The target is a bacterial DUF1854 domain-containing protein.

Target sequence: MNPISIEDELEVLDYKRIEFRINPFEELEVYLPDGTFHSPVVPLRSFPVTDVNRYISIIKDDRKREEVCLIEDIQHLTESSRWVLENALSKAYYKPVITRLLSIERRSGGISVWKVETNKGEITIDLRRRDSVTDYDNGHLLIADIDGNRYEIPNYYKMDEKSIKLIMSHV

Starting binder: MKEKKIKKLEKRLARVNVRFQIIVYQFKEFMKSGPSKKEAKKAKKEFKKDMKKAQKEYKKLAKDLAKLLQ

Predicted starting complex, target first:
């Protein structure tokens, strides 16, 4: 067996035995098929625009943020656990995913102001012109505002032509 | 067989996407704790290093996935 193999990364879970609950403090908790219990946990979407129901990472709600499991598709869960997880995701996710750029304005102090459409509405974000955009090839961008909040562009090559031009001019 | 490889790469890419979120979270929490000037400088250096490492991994996985989807 290869000590570092792709099979070690493809953990197969008995999703019918996974149970999500909300505790009395309104925190998410999970029981795993191996009998372990984790509370509190936080659900994170890996693909918040293109695939909101697949690859939901369940991490410990502490400073380490260790992953306790990866839900490949919430549709595999029991109905009750899916509903609990969907509600937890709705509460946890305020991070906008940028779907369209409307304008970029330059301000003093090396600040750029982006007006964007997101999956949560139109917003204005303030960026430092340097080091605010991380390009992961294939059009995937992570954007950090001056306060450290994160925004995602899943694939800017699929955006409208104006948005593509604005993104490429910011480099 | 091709579908299986795509799923494996998607899963790895998913974990890298979450890692970016975790790196940012941990950095912000550390900076909120009121570190010394020396500690803050070290944390900023580690943050940049961790982000670059994650970016490099993302680039490799995304390239491999793009080849499979052609």
């Amino acid at each position: 067996m290869n000590p570092i193999s792709i099979e070690d990364e493809l953990e197969v879970l008995d999703y019918k035995r996974i149970e999500f609950r909300i505790n009395p403090f309104e925190e998410l908790e999970v029981y795993l098929p191996d009998g372990t219990f984790h509370s509190p946990v936080v659900p994170l979407r890996s693909f918040p625009v293109t695939d909101v129901n697949r690859y939901i990472s369940i991490i410990k709600d502490d400073r380490k943020r260790e992953e306790v499991c990866l839900i490949e598709d919430i549709q595999h869960l029991t109905e009750s656990s899916r509903w609990v997880l969907e509600n937890a995701l709705s509460k946890a996710y305020y991070k906008p995913v940028i779907t369209r750029l409307l304008s970029i304005e330059r301000r003093s102090g090396g600040i750029s102001v982006w007006k964007v459409e997101t999956n949560k509405g139109e917003i204005t974000i303030d960026l430092r012109r340097r080091d605010s955009v991380t390009d992961y090839d294939n059009g995937h961008l992570l954007i950090a505002d001056i306060d450290g909040n994160r925004y995602e562009i899943p694939n800017y090559y699929k955006m409208d032509e104006k948005s593509i031009k604005l993104i490429m001019s910011h480099v | 067989m091709k579908e299986k490889k795509i799923k494996k790469l998607e899963k790895r890419l998913a974990r890298v996407n979450v890692r970016f979120q975790i790196i940012v979270y941990q950095f912000k929490e550390f900076m909120k704790s009121g570190p010394s000037k020396k500690e803050a400088k070290k944390a900023k250096k580690e943050f940049k290093k961790d982000m670059k490492k994650a970016q490099k991994e993302y680039k490799k996985l995304a390239k491999d996935l793009a080849k499979l989807l052609q």

Every structure and binding effect described here is a computed prediction, and none has been measured.

Problem: What does E10Y do? The binder's Glu10 forms a salt bridge with target Arg54, and both hydrogen-bonds to and rests against target Tyr55.

Solution: Predicted binding is about the same, so the starting design remains the baseline. Tyrosine gives up the polar bonds and lies against target Phe47 and Tyr55, perhaps an even trade.

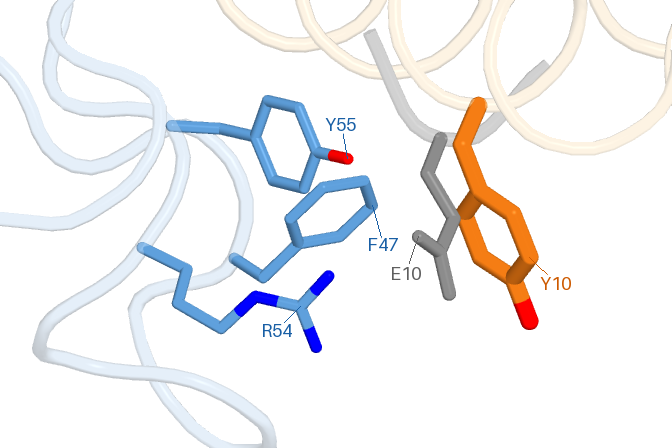
E10Y beside target Phe47, Arg54 and Tyr55, with the old side chain gray, the new one orange and target residues blue. The close-ups each come from a single predicted structure, whose polar contacts are dashed; the discussion ignores those that don't recur across predictions.

Problem: How do V24Y and F47K fare together? Neither Val24 nor Phe47 of the binder has a steady contact with the target.

Solution: There is no clear predicted gain or loss, and the baseline stands. The binder shifts and its Tyr24 reaches target Ile146, while its Lys47 finds no lasting partner.

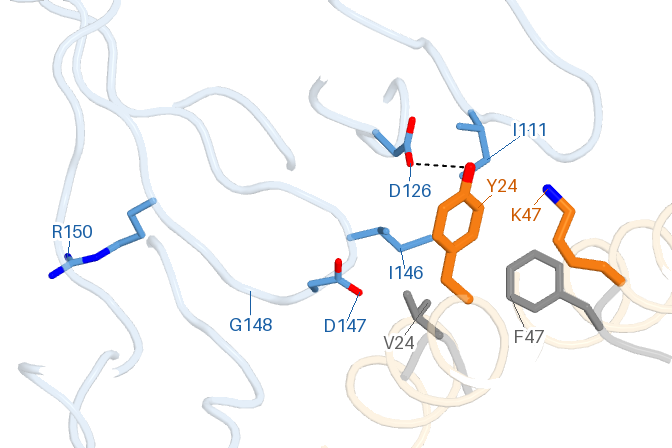
V24Y and F47K, with target residues including Ile111, Asp126 and Ile146.

Problem: What about K8L with I22V? The binder's Lys8 has no regular partner, and its Ile22 leans on target Arg65.

Solution: This variant is predicted to bind more tightly and becomes the baseline. The pose shifts, Leu8 settles against target Glu9 and Leu10, and Val22 still touches Arg65. The added nonpolar contact may help, but neither mutation is tested alone.

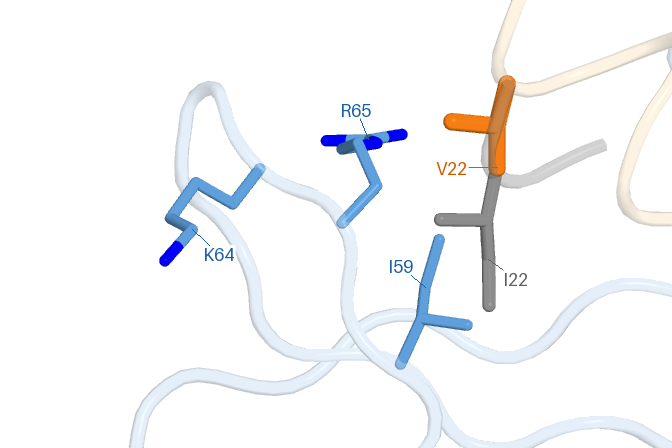
I22V near target Ile59, Lys64 and Arg65.

Problem: What happens with E10W, which puts a larger ring in place of the glutamate bonded to target Arg54 and Tyr55?

Solution: Expected affinity hardly moves, and Glu10 stays. Tryptophan covers target Phe47 and Tyr55, but the polar bonds go, as do binder Leu8's contact with target Leu10 and binder Lys11's hydrogen bond to target Glu11. These changes may roughly cancel.

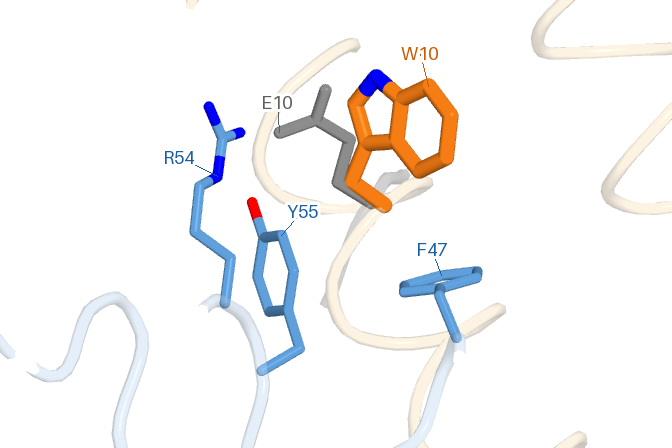
E10W with target Phe47, Arg54 and Tyr55.

Problem: How does the interface respond to A14F? The binder's Ala14 sits against target Phe47 and Tyr55, and its backbone hydrogen-bonds to target Ser46.

Solution: The result is a large predicted loss, so alanine stays. No reliable binding arrangement emerges. The helix probably lies too close to the target here to admit a ring.

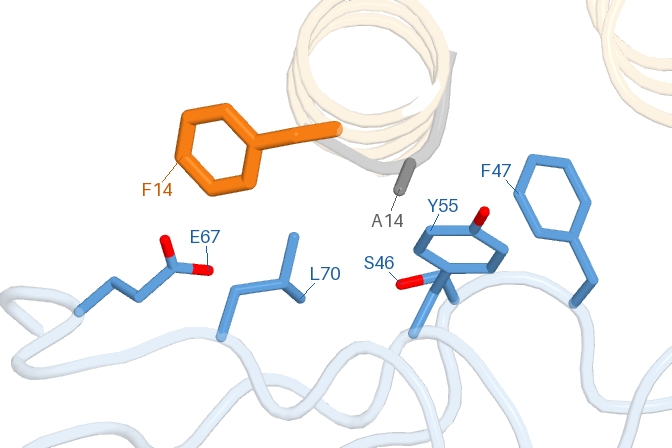
A14F among target Ser46, Phe47, Tyr55, Glu67 and Leu70.

Problem: What follows from Q21M? The binder's Gln21 touches target Leu44 and hydrogen-bonds to the backbone of target Arg45.

Solution: The mutation is expected to enhance affinity and joins the baseline. Methionine forgoes the hydrogen bond and nestles against target Leu44 and Pro48. A flexible, nonpolar side chain likely suits these greasy neighbors better than an amide does.

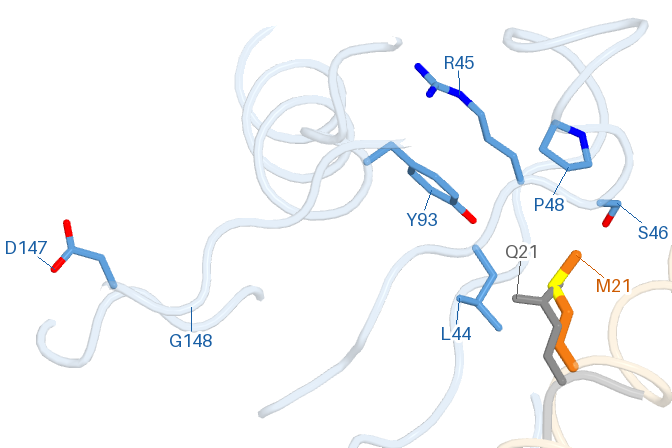
Q21M with target residues including Leu44, Arg45 and Pro48.

Problem: What does A14S do, adding a hydroxyl to the alanine that faces target Phe47 and Tyr55?

Solution: The variant is a far poorer predicted binder and is dropped. It cannot be placed on the target with confidence. Serine is only slightly larger, so its polarity or lower helix preference may matter as well as its size.

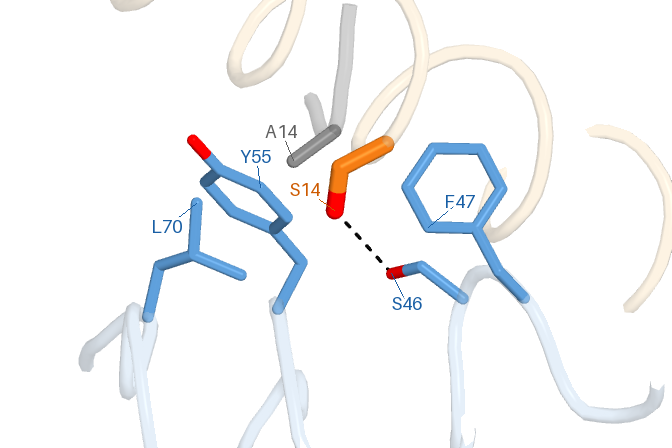
A14S with target Ser46, Phe47, Tyr55 and Leu70.

Problem: How do K11V and L13A play out? The binder's Lys11 hydrogen-bonds to the backbones of target Glu9 and Glu11, touches Tyr55 and Leu70, and forms a salt bridge with Glu72. Its Leu13 rests on target Phe47.

Solution: Predicted affinity is essentially level, and neither mutation is kept. Val11 meets target Leu10 and Tyr55, Ala13 still reaches Phe47, and binder Lys4 pairs with target Glu7. The new contacts may offset the lost bonds.

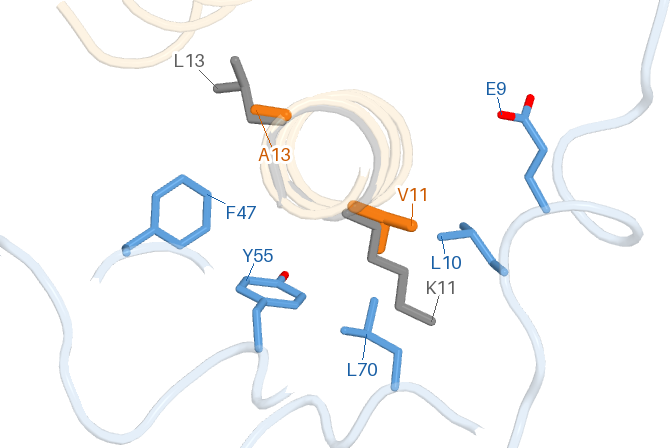
K11V and L13A with target Glu9, Leu10, Phe47, Tyr55 and Leu70.

Problem: What comes of L8M with A14I? The binder's Leu8 touches target Glu9 and Leu10, while its Ala14 meets target Ser46, Phe47 and Tyr55.

Solution: This pair is predicted to bind much more weakly and is set aside. Ile14 still touches both rings, but the binder moves and the bond from this position to Ser46 disappears. Met8 has no steady partner, and binder Lys7 and Glu10 lose their salt bridges, despite new contacts farther along the helix. Crowding at position 14 is a likely cause, though L8M may contribute.

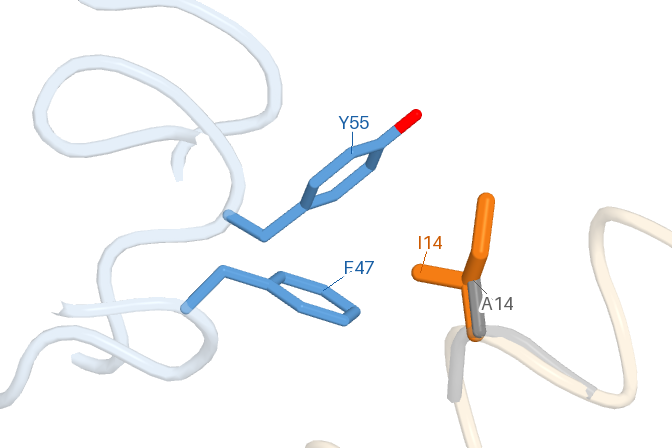
A14I with target Phe47 and Tyr55.

Problem: And K11H with A14L? These replace the binder's lysine paired with target Glu72 and its alanine beside target Phe47 and Tyr55.

Solution: A much weaker binder is expected, and the baseline holds. The model finds no dependable pose. Leucine's bulk would fit the earlier results at position 14, but histidine's share is unknown.

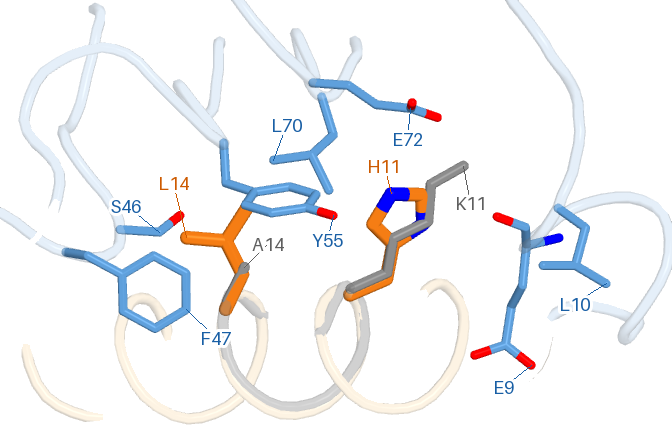
K11H and A14L with target residues including Phe47, Tyr55 and Glu72.

Problem: What does V24Y do by itself, at a binder position that makes no consistent contact?

Solution: It is expected to reduce affinity, so valine stays. Tyr24 touches target Ile111, Asp126 and Ile146 and hydrogen-bonds to Asp126. The binder's Phe20 also reaches target Arg128, and its Phe47 and Met51 reach target Gly109, while its Val18 leaves target Ser46. Engaging this second patch might disturb the main one.

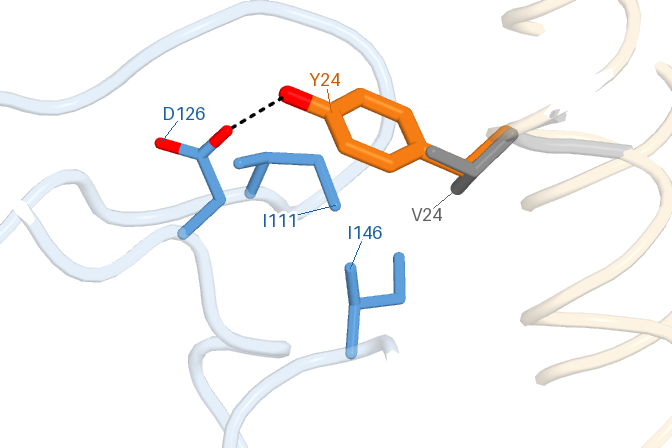
V24Y with target Ile111, Asp126 and Ile146.

Problem: What is the effect of Y58K? Tyr58, on the binder's second helix, has no steady partner on the target.

Solution: It brings a predicted gain and enters the baseline. Lys58 makes no lasting contact either, so the interface does not explain the result. An effect on the binder's own fold or overall charge is possible.

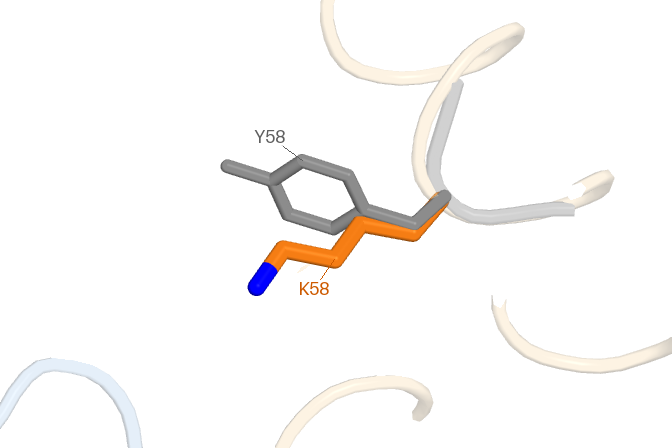
Y58K, with no target residue near enough to draw.

Problem: With Lys58 in place, how does V24Y fare? The binder's Val24 still has no regular target contact.

Solution: The variant is a poorer predicted binder and is not kept. Tyrosine again meets target Ile111, Asp126 and Ile146, with a hydrogen bond to Asp126. No other contact is lost this time, which leaves the decline unexplained.

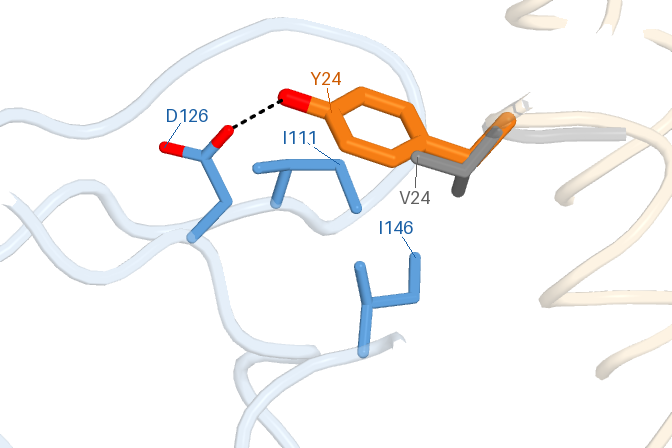
V24Y in the Lys58 binder, with target Ile111, Asp126 and Ile146.

Problem: What does E10Y do on this baseline, where binder Glu10 still bonds to target Arg54 and Tyr55?

Solution: Here it gives a predicted loss, and glutamate remains. The new ring touches only Tyr55, while binder Lys7 no longer rests on target Glu72 and binder Lys11 loses its bond to target Glu11. Without the Phe47 contact seen earlier, there may be too little to repay the missing polar bonds.

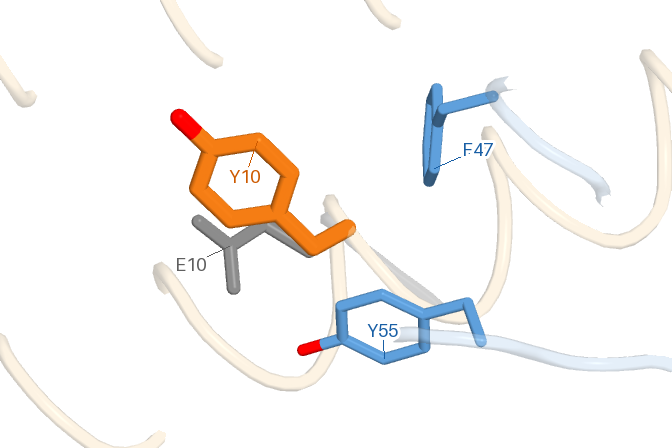
E10Y with target Phe47 and Tyr55.

Problem: How does A14S behave in the Lys58 binder, whose Ala14 still meets target Ser46, Phe47 and Tyr55?

Solution: It is predicted to bind far more weakly, and alanine is retained. This time there is a pose, with serine hydrogen-bonded to Ser46 and touching both rings. The same Lys7 and Lys11 contacts vanish as with E10Y. The hydrogen bond apparently cannot pay for a hydroxyl in this tight, aromatic spot.

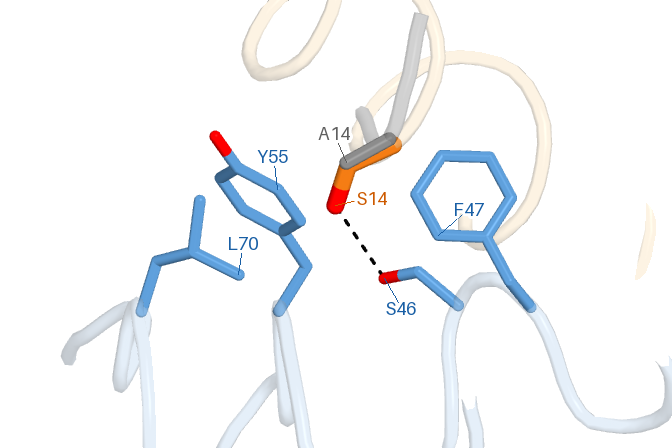
A14S in the Lys58 binder, with target Ser46, Phe47, Tyr55 and Leu70.

Problem: What results from E29D, which shortens a binder glutamate that only grazes target Arg63?

Solution: The mutation is expected to reduce affinity sharply and is discarded. Asp29 forms a salt bridge with target Arg65, and binder Tyr25 gains contact with target Leu44, so the contacts offer no explanation. Aspartate's weaker preference for helices is one possibility.

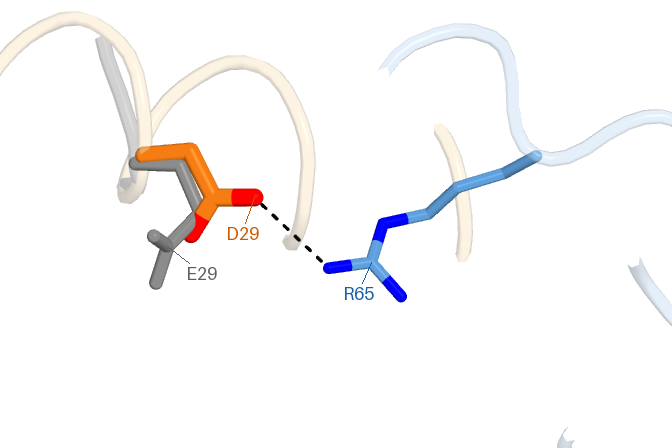
E29D with target Arg65.

Problem: What about Y25L? The binder's Tyr25 lies against target Arg65.

Solution: This variant is expected to be a weaker binder, so tyrosine stays. Leucine only brushes Arg65, which now pairs with binder Glu29. The binder's Met21 leaves target Leu44, and its Lys7 stops resting on target Glu72. A flat ring probably supports the arginine better than a shorter, branched side chain.

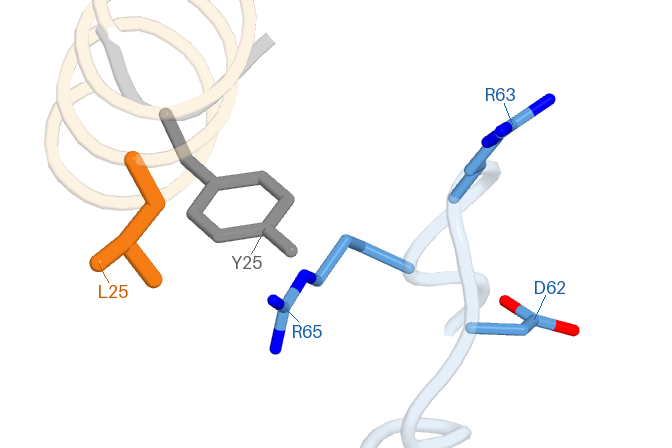
Y25L with target Asp62, Arg63 and Arg65.

Problem: What happens with A14Q, a long polar side chain in place of the alanine next to target Ser46, Phe47 and Tyr55?

Solution: The predicted loss is large, and the baseline is unchanged. No convincing pose is found. Flexibility seems to be no remedy for the lack of room.

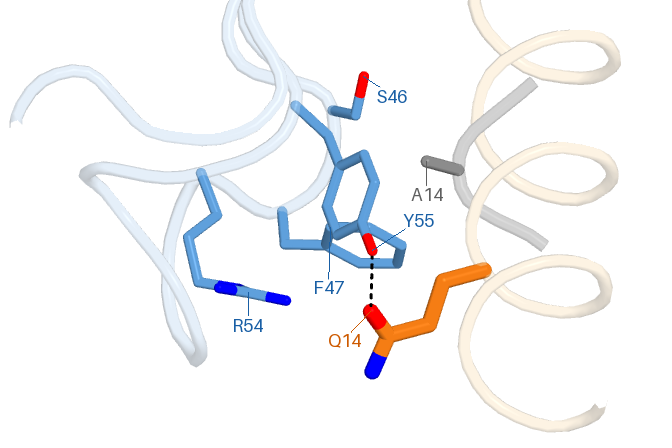
A14Q with target Ser46, Phe47, Arg54 and Tyr55.

The best design overall carries K8L, Q21M, I22V and Y58K. It is predicted to bind far more tightly than the starting design, with a confidently modelled interface.

Final binder: MKEKKIKLLEKRLARVNVRFMVIVYQFKEFMKSGPSKKEAKKAKKEFKKDMKKAQKEKKKLAKDLAKLLQ

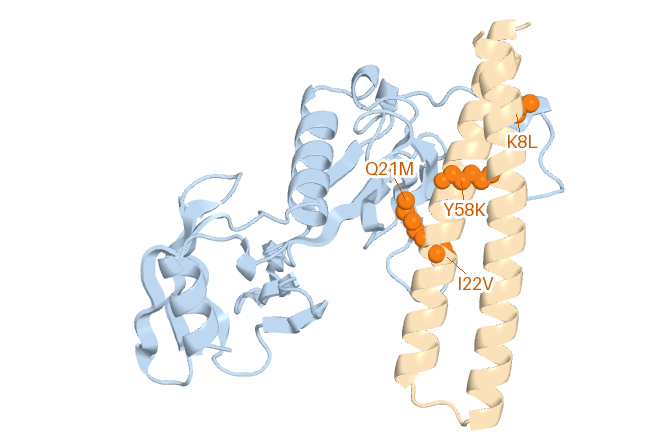
The final complex, with the target pale blue, the binder pale orange and the mutated side chains as orange spheres.

The predictions favor a binder that lays one helix closely across target Ser46, Phe47 and Tyr55. Position 14 is the strictest requirement: it wants alanine, and every variant that replaces it, even with serine, suffers a large predicted loss.

On either side, the models favor nonpolar side chains, with methionine at 21 against target Leu44 and leucine at 8 against target Glu9 and Leu10, although Leu8's benefit is seen only together with Val22. Binder Leu13 covers target Phe47, Val18 sits on target Ser46 and Ser57, and Val22 and Tyr25 flank target Arg65, with the ring at 25 preferred over leucine.

Charged residues complete the modelled interface. Binder Lys7 and Lys11 pair with target Glu72, Arg12 with Glu9, Arg15 with Glu67, and Glu10 with Arg54. Position 11 looks negotiable, since valine is tolerated there alongside Ala13, while rings at 10 at best break even. Away from the interface, lysine is favored over tyrosine at 58.

Besides anything larger than alanine at 14, the predictions argue against aspartate at 29 and tyrosine alone at 24. Both add contacts yet lower the expected affinity.